Scientist: The target is a DUF1643 domain-containing protein from Rhodanobacter: MDRSAVLSPCGRYRYLLRRQLQQEGALTCLFIMLNPSTADAEVDDQTIRKCMKFAKAWGYDWLHVVNLFAWRATSPEDMKAAGSPIGQYNLSRIMDAVSAADLVVCAWGKDGSYLNQATQVRQSLVGTHVHYLQLNKDGSPKHPLYVKDNTRPTLWVTP

The starting binder is an antibody Fv: VH: EVKLVESGGGLVKPGGSLKLSCAASGFTFSRYIMSWVRQSPEKRLEWVAEVLTDGESKYYPDTVTGRFTISRDNAKNILYLEMSSLRSEDTAMYYCTRGKIIGPPGVVFDYWGQGTLVTVSA VL: DILLTQSPASLSASVGETVTITCRASENIYKFLAWYQQKQGKSPQLLVYNANNLAEGVPSRFSGSGSDTQFSLKINTLQPEDFGTYYCQHYLTDVPTFGGGTKLEIK

Predicted complex (target, then binder):
């Protein structure tokens, strides 16, 4: 099973993570989350394992992950403390991943409002059918770890 | 090449139970979402059960919730539908169907078995 | 649940004619609509998905169109094998529903 990640040369940013879920097939499930934690080409964290479980159960052959902020941090607070948490090429990486995906799931949580990044990315996704698992009260899409395993994606109807 | 063969249908009285089976071949069964779709004598089609690839997440419409249980055996390539508390309106041809994922995670049914008839009558 | 209403309920046509059948959704389903063909005594077969994409092996005389709440299936130059019943189905949500069907009979 193929495993890869696109990191910056300094290792502080992760722009893309890929996991092959099936021996054959090209159906791709993309998650857009807040920021990467510890997962890389060789290592899965709890969040990535949950995303893999969702995508595999839904019948997808690949998991791709991109983030609103490419800066690697174990907490949103540490990510917000970074000077440049988005990453220079992050938007182009998001848009490339979206165009290659068969399902797009947004799951960045309420901290996606930091630097207005959720709004900026959402505006770039106009015309693309995107989904969420569950919405927080403020309308932000919940992080996958806070969602029950049997949750199904719902089309996110734009205003 | 893709084959879905249903069995287990028959005549049952109201309140009775049946267990349907669907033997699958010609494809990697464990990669696909599987469903049951029924067709009434009036020729109306209704989805009645779906199970995700891992066999754990299962979904039903309100018309059958609590009475029907879908399950799958990925080692044997068999889909099941256990039906209980059967009613006359459950009389239908029951089709085993394979789900094709097209865009959002919603499912179209790209292969159908020949069906097995369930008749619920006093 | 999303209601799909097909019209007409039945239709008679001759070989060589062009026919159009319609499917109306009770709410916006975007392009997430499929069409099935059921020949007499057989199970349904997928014809069209995403409103206008032909399934593998489906002849080009079939075409789907529409979006949101109004959809059509057009059959150009009817052949003898095209008679049967046609159903639409949405897959926008985890509760897919079917239209009531359109029976296409030979005139």
């Amino acid at each position: 099973m193929d495993r890869s990640a696109v990191l910056s040369p300094c290792g502080r940013y992760r722009y893309l993570l890929r996991r092959q879920l099936q021996q054959e097939g090209a159906l791709t499930c993309l998650f857009i989350m807040l920021n990467p934690s510890t997962a890389d080409a060789e290592v899965d964290d709890q969040t990535i394992r949950k995303c893999m479980k969702f995508a595999k159960a839904w019948g997808y052959d690949w998991l791709h992950v991109v983030n609103l902020f490419a800066w690697r941090a174990t907490s949103p607070e540490d990510m917000k403390a970074a000077g440049s948490p988005i990453g220079q090429y992050n938007l182009s990486r998001i848009m490339d991943a979206v165009s290659a995906a068969d399902l797009v799931v947004c799951a960045w949580g309420k901290d996606g409002s930091y630097l207005n990044q959720a709004t900026q990315v959402r505006q770039s996704l106009v015309g693309t059918h995107v989904h969420y698992l569950q919405l927080n009260k403020d309308g932000s899409p919940k992080h996958p770890l806070y969602v029950k395993d049997n949750t199904r994606p719902t089309l996110w109807v734009t205003p | 090449e893709v084959k879905l063969v249903e069995s287990g249908g028959g005549l049952v009285k109201p309140g009775g139970s049946l267990k349907l089976s669907c033997a699958a071949s010609g494809f990697t069964f464990s990669r696909y979402i599987m469903s049951w779709v029924r067709q009434s004598p009036e020729k109306r089609l209704e989805w009645v059960a779906e199970v995700l690839t891992d066999g754990e997440s299962k979904y039903y419409p309100d018309t059958v919730t609590g009475r029907f249980t879908i399950s799958r055996d990925n080692a044997k390539n068999i889909l099941y539908l256990e039906m209980s508390s059967l009613r006359s309106e459950d009389t239908a041809m029951y089709y085993c169907t394979r789900g094709k994922i097209i865009g959002p995670p919603g499912v179209v049914f790209d292969y159908w078995g020949q069906g097995t008839l369930v008749t619920v009558s006093a | 649940d999303i209601l799909l209403t097909q019209s007409p309920a039945s239709l008679s046509a001759s070989v060589g004619e062009t026919v159009t059948i319609t499917c109306r959704a009770s709410e916006n389903i975007y392009k997430f609509l499929a069409w099935y063909q059921q020949k007499q005594g057989k199970s349904p077969q997928l014809l069209v998905y995403n409103a206008n994409n032909l399934a593998e092996g489906v002849p080009s005389r079939f075409s789907g169109s529409g979006s949101d709440t109004q959809f059509s299936l057009k059959i150009n130059t009817l052949q003898p094998e095209d008679f049967g019943t046609y159903y639409c189905q949405h897959y926008l949500t985890d509760v897919p529903t079917f239209g009531g069907g359109t029976k296409l009979e030979i005139k």

Where do they meet?

Colleague: Numbering runs sequentially along each chain; binder residues are marked heavy or light, and unmarked ones are the target's. Heavy I33, L52 and T53 cover the helical stretch K56, A57 and W58. Heavy R31 reaches Q22, E24 and D61, CDR-H3 lies against Y60 and P153, and heavy E50 forms a salt bridge with R152. The light chain covers H129 and L155. All structures and binding changes here are computed, not measured.

Scientist: Take the start as the reference. What is expected from heavy Y59H/G103V?

Colleague: Binding is likely much impaired. In the reference, heavy Y59 in CDR-H2 rests on R152 and hydrogen-bonds to the N150 backbone, while the backbone of heavy G103 in CDR-H3 bonds to Y60. The variant cannot be placed reliably on the target, so there are no new contacts to explain the loss.

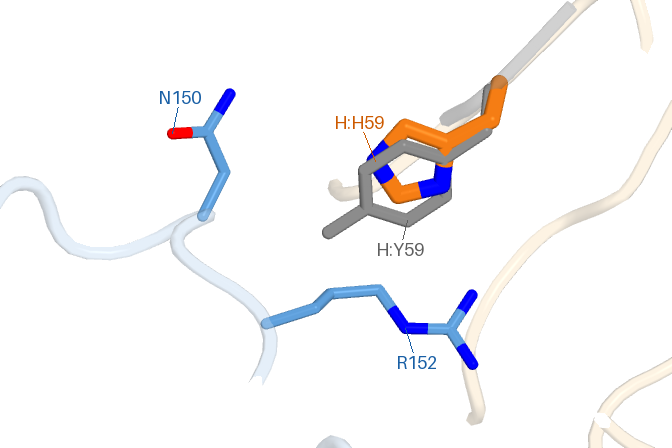
Heavy Y59H beside N150 and R152, with the old side chain gray, the new one orange and target residues blue. Here and below, any dashes link polar atoms that lie close in one sampled model; the text counts only contacts that most of the models share.

Scientist: Does binding survive heavy T53L/P105Y intact?

Colleague: No, it is predicted to weaken sharply. Heavy T53 in CDR-H2 hydrogen-bonds to the backbones of K56 and A57, and heavy P105 in CDR-H3 touches P153 and bonds through its backbone to R152. Both replacements are bulkier, but with no dependable model of the complex, the cause stays open.

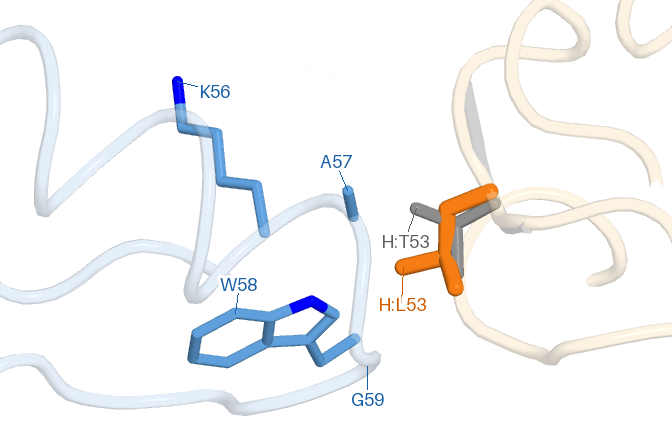
Heavy T53L beside K56, A57, W58 and G59.

Scientist: Would you call heavy G106L with light A55E a stronger or weaker binder?

Colleague: Stronger, by prediction, and it becomes the reference. Heavy G106 in CDR-H3 only grazes R152, whereas leucine packs against it. Heavy P105 loses its bond to R152 but reaches W58, and light Y30 gains H129. Light position 55 in CDR-L2 makes no lasting contact either way, so the leucine is the likelier contributor, though it is not tested alone.

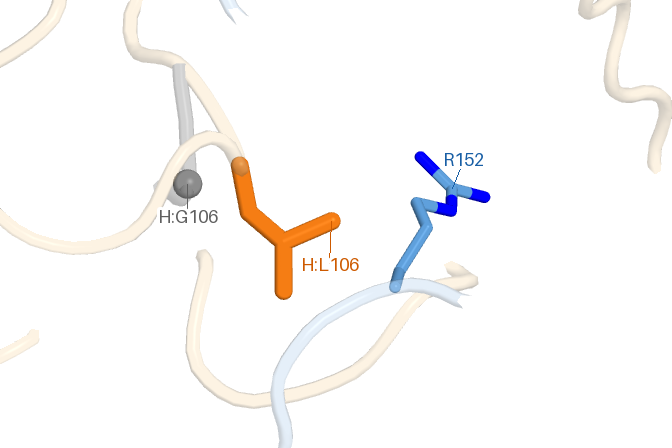
Heavy G106L beside R152.

Scientist: True or false: heavy I102V/P104G would favor binding.

Colleague: True, according to the prediction, and both CDR-H3 mutations carry forward. Heavy P104 lay against H131; the glycine instead makes a backbone hydrogen bond to Y60, replacing the one from heavy G103. Heavy P105 trades W58 for H131, and heavy position 102 stays clear of the target. Removing a rigid proline may let the loop settle differently.

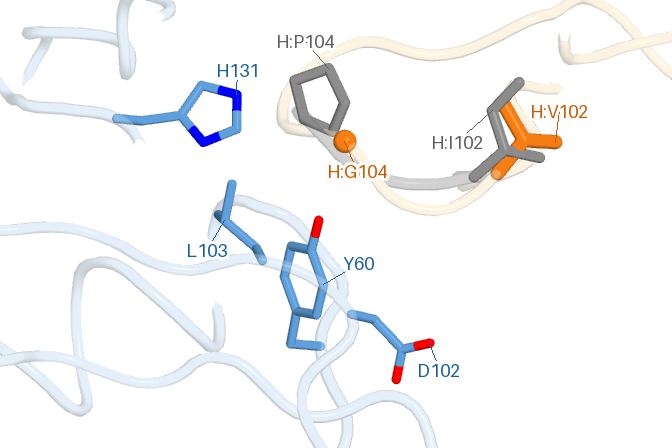
Heavy I102V/P104G near Y60, D102, L103 and H131.

Scientist: After heavy Y59E/G104R, does binding go down?

Colleague: Yes, predicted binding goes down, so the reference stays. Heavy R104 keeps the backbone bond to Y60 and adds a hydrogen bond and packing at H131, which heavy P105 leaves. Heavy E59 loses the N150 bond and hardly reaches R152, although heavy L52 and S57 now engage that arginine. With such mixed gains and losses, neither mutation can be singled out.

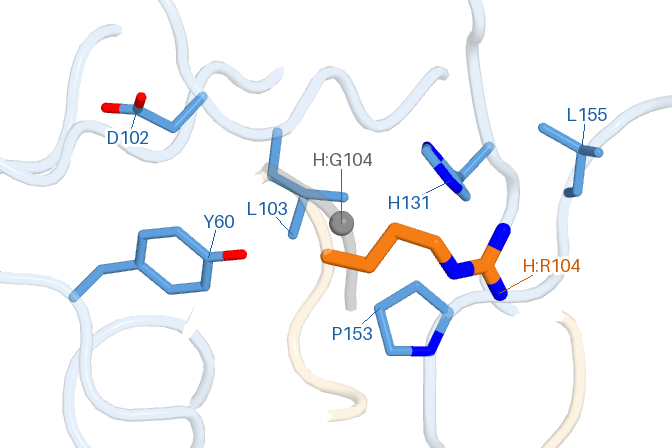
Heavy G104R near Y60, H131, P153 and L155.

Scientist: Would heavy G103Y with light Y30H bind more weakly or more strongly?

Colleague: Far more weakly, the prediction says. Heavy G103 only brushed D102, and tyrosine there packs against H129 and H131, hydrogen-bonding to the latter. But in CDR-L1, light Y30 covered H129 and L155, while histidine just skims L155. Light K31 and L92 lose their packing too, and heavy R31 its bond to E24. The new contacts may come at the expense of the light chain's hold.

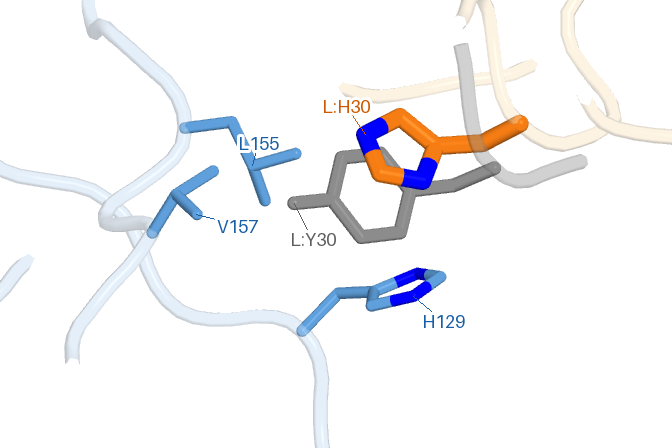
Light Y30H beside H129, L155 and V157.

Scientist: What is the expected outcome of heavy I101V with light V95P?

Colleague: Likely improved, making this the new reference. The smaller heavy V101 touches L27, G59 and Y60 just as isoleucine did, and light position 95 in CDR-L3 has no stable contact before or after. Its neighbor, light D94, gains a salt bridge with R152, perhaps because proline restrains the loop. Meanwhile heavy G104 loses its Y60 bond and heavy P105 leaves L103 and P153, so contacts explain the gain only partly.

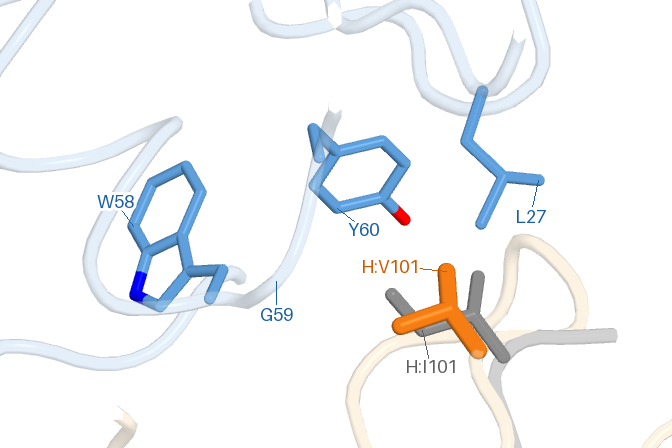
Heavy I101V beside L27, W58, G59 and Y60.

Scientist: Does binding hold up under heavy I33E with light D94Y?

Colleague: No, modelled binding falls steeply. Heavy I33 in CDR-H1 packed against W58; glutamate gives that up to pair with R152. Light Y94 lies against R152 but cannot make the aspartate's salt bridge. The step thus exchanges one salt bridge for another while sacrificing a hydrophobic contact, which plausibly accounts for the loss.

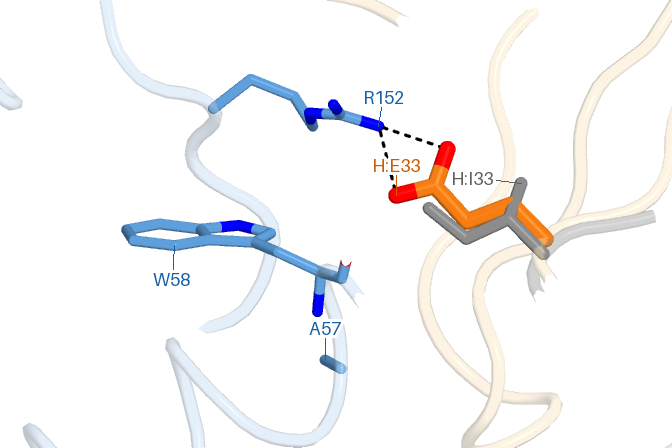
Heavy I33E near A57, W58 and R152.

Scientist: If heavy L52M/L106R were made, would the binder be stronger or weaker?

Colleague: Neither; predicted binding is comparable, and the reference stays. Methionine in CDR-H2 covers A57 as leucine did. Heavy R106 still packs against R152 and adds a hydrogen bond to the P153 backbone, but it brings two positive charges together. Those effects may cancel.

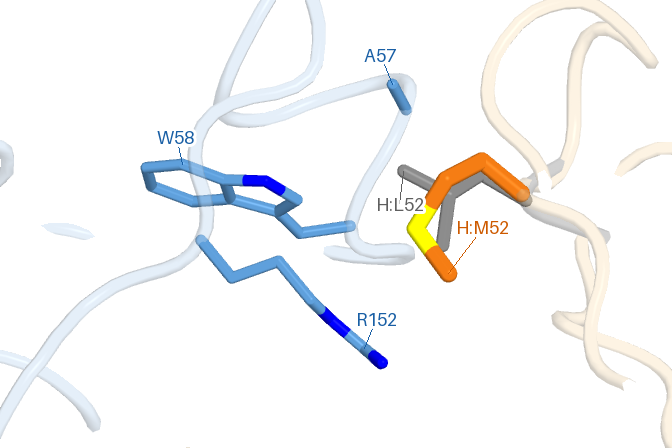
Heavy L52M near A57, W58 and R152.

Scientist: True or false: heavy R31L with light F32L would favor binding.

Colleague: False; binding is expected to stay about the same. In CDR-H1, heavy L31 keeps Q22 but loses the E24 backbone bond and the D61 salt bridge. In CDR-L1, light L32 gives up H129 and L155, and light K31 also leaves H129. The contacts alone would suggest a loss, so these ones appear dispensable.

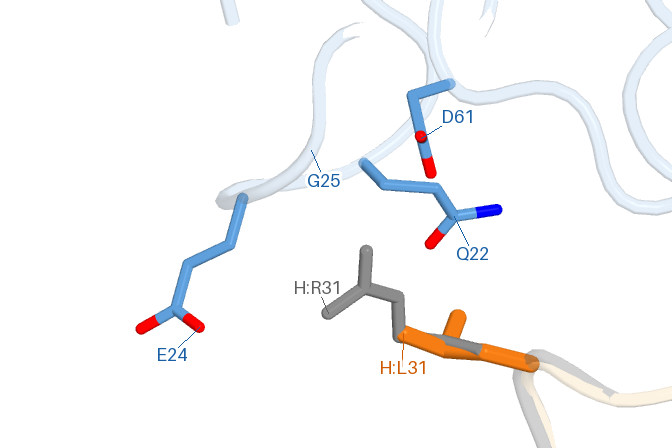
Heavy R31L beside Q22, E24, G25 and D61.

Scientist: Does binding drop after heavy T53L with light F32Y?

Colleague: No, it stays level in the prediction. Heavy L53 loses threonine's side-chain hydrogen bonds, yet keeps the backbone-to-backbone bond with A57 and packs against A57 and G59. Light Y32 retains the ring's contacts and adds a hydrogen bond to H129. Since leucine is tolerated here, heavy P105Y becomes the likelier cause of the loss with heavy T53L/P105Y.

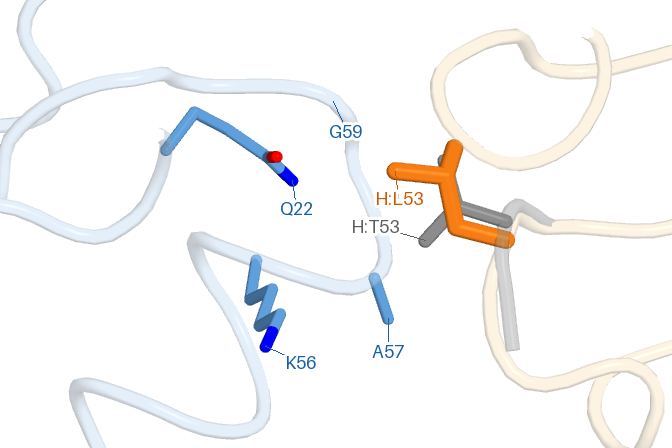
Heavy T53L near Q22, K56, A57 and G59.

Scientist: Would heavy R31S with light Y30R be weaker than the reference, or stronger?

Colleague: Much weaker, as modelled. Heavy S31 hydrogen-bonds to Q22 but lacks the links to E24 and D61. Light R30 keeps L155 but loses the tyrosine's contact with V157; light F32 also slips off L155, and heavy T53 loses a bond to A57. Because heavy R31 was replaceable earlier, suspicion falls on putting a charge in place of the ring at this hydrophobic patch.

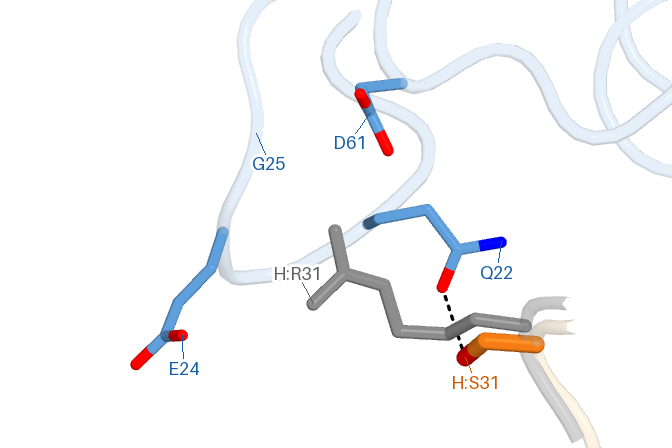
Heavy R31S beside Q22, E24, G25 and D61.

Scientist: What should we expect from light K31S/L92I?

Colleague: Binding is likely comparable to the reference. Light K31 in CDR-L1 rested on H129 and light L92 in CDR-L3 on L155, and each replacement makes only glancing contact. Neither interaction seems essential.

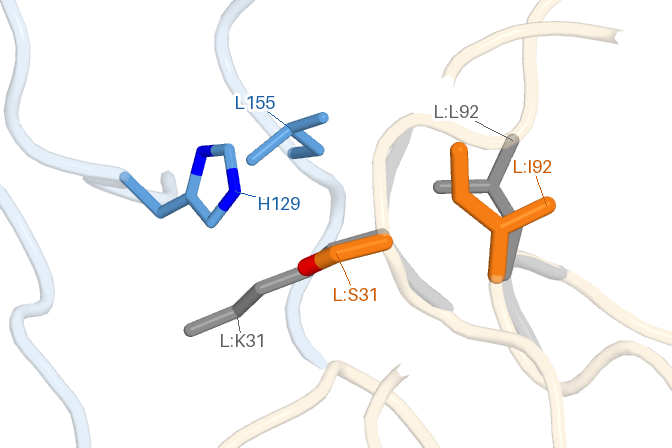
Light K31S/L92I beside H129 and L155.

Scientist: Does binding survive heavy E56K with light Y91H?

Colleague: Yes, it is predicted to remain about the same. Neither heavy position 56 in CDR-H2 nor light position 91 in CDR-L3 touches the target consistently, before or after, which may be why even a charge reversal matters little.

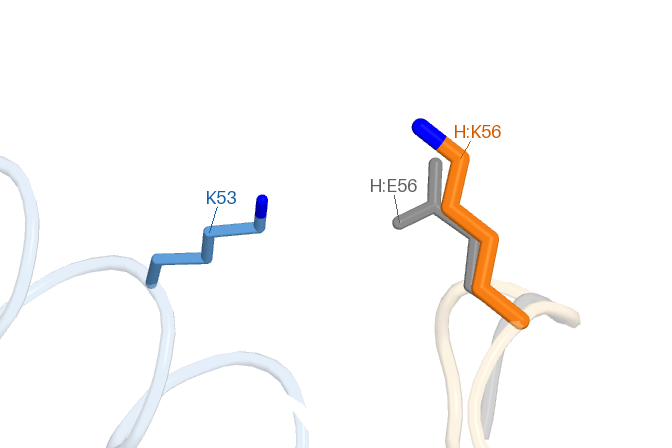
Heavy E56K shown with K53.

Scientist: Would heavy R31K/Y59S make a stronger or weaker binder?

Colleague: Neither; computed binding is comparable. Lysine preserves the arginine's contacts with Q22, E24 and D61. Serine loses the tyrosine's hold on N150 and R152, and the light D94 salt bridge goes too. Heavy L52 and P105 pick up contacts with R152, possibly compensating.

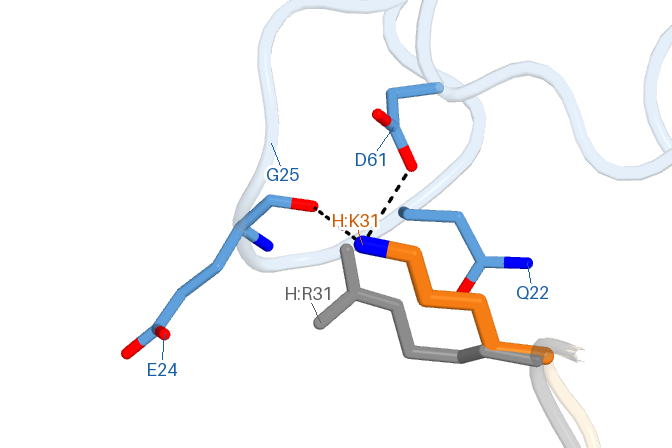
Heavy R31K beside Q22, E24, G25 and D61.

Scientist: True or false: heavy I33M with light Y30L would favor binding.

Colleague: False; it is predicted to disfavor binding heavily. Heavy M33 still meets W58. Light L30 touches H129 and L155 but not V157, and light F32 again loses L155. CDR-H3 regains contacts at Y60 and P153 without rescuing the design. Hydrophobicity alone may not replace the tyrosine, although the methionine could share the blame.

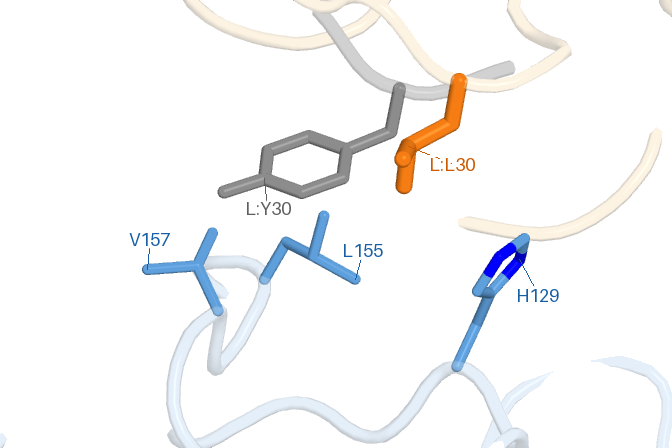
Light Y30L beside H129, L155 and V157.

Scientist: After heavy D54E/Y59F, does binding go down?

Colleague: No, it is expected to stay level. In CDR-H2, the longer heavy E54 packs against A57, which aspartate scarcely reached. Heavy F59 keeps its ring on R152 but lacks the hydroxyl that bonded to N150, again suggesting that this bond is optional.

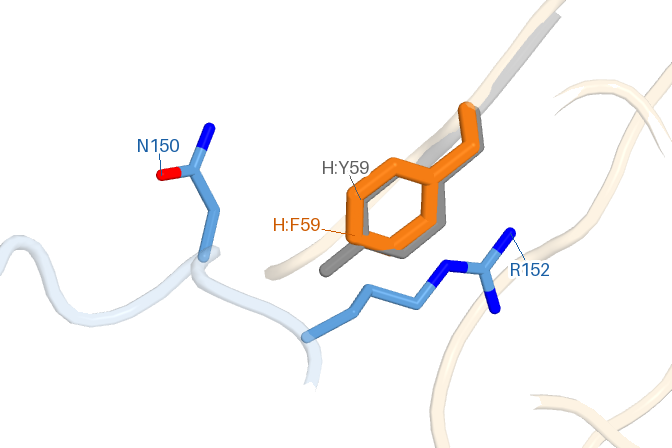
Heavy Y59F beside N150 and R152.

Scientist: Which design comes out best overall?

Colleague: The one carrying heavy I101V/I102V/P104G/G106L and light A55E/V95P. It is predicted to bind far better than the start, with a confidently modelled interface: VH: EVKLVESGGGLVKPGGSLKLSCAASGFTFSRYIMSWVRQSPEKRLEWVAEVLTDGESKYYPDTVTGRFTISRDNAKNILYLEMSSLRSEDTAMYYCTRGKVVGGPLVVFDYWGQGTLVTVSA VL: DILLTQSPASLSASVGETVTITCRASENIYKFLAWYQQKQGKSPQLLVYNANNLEEGVPSRFSGSGSDTQFSLKINTLQPEDFGTYYCQHYLTDPPTFGGGTKLEIK

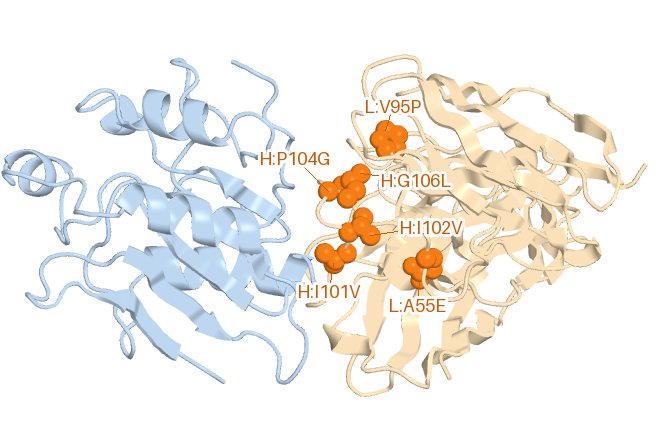
The final complex, with the target pale blue, the binder pale orange and side chains that differ from the start as orange spheres.

Scientist: So what does this target want from a binder?

Colleague: The predictions favor hydrophobic cover from A57 to Y60, supplied by heavy I33, L52 and V101, with a backbone bond from heavy position 53 to A57. Around R152 they favor acidic partners, heavy E50 and light D94, alongside packing from heavy L106. At L155 and V157 they favor the aromatic light Y30: every step replacing it fares far worse. The preferred loops have glycine at heavy 103 and 104, and proline at heavy 105 and light 95.

They argue against replacing light Y30 or heavy I33, and against bulk at heavy 103 or 105. Heavy 31, 52, 53 and 59 and light 31, 32 and 92 each accept some substitutions. Since the mutations all come in pairs, each single-position preference remains an inference.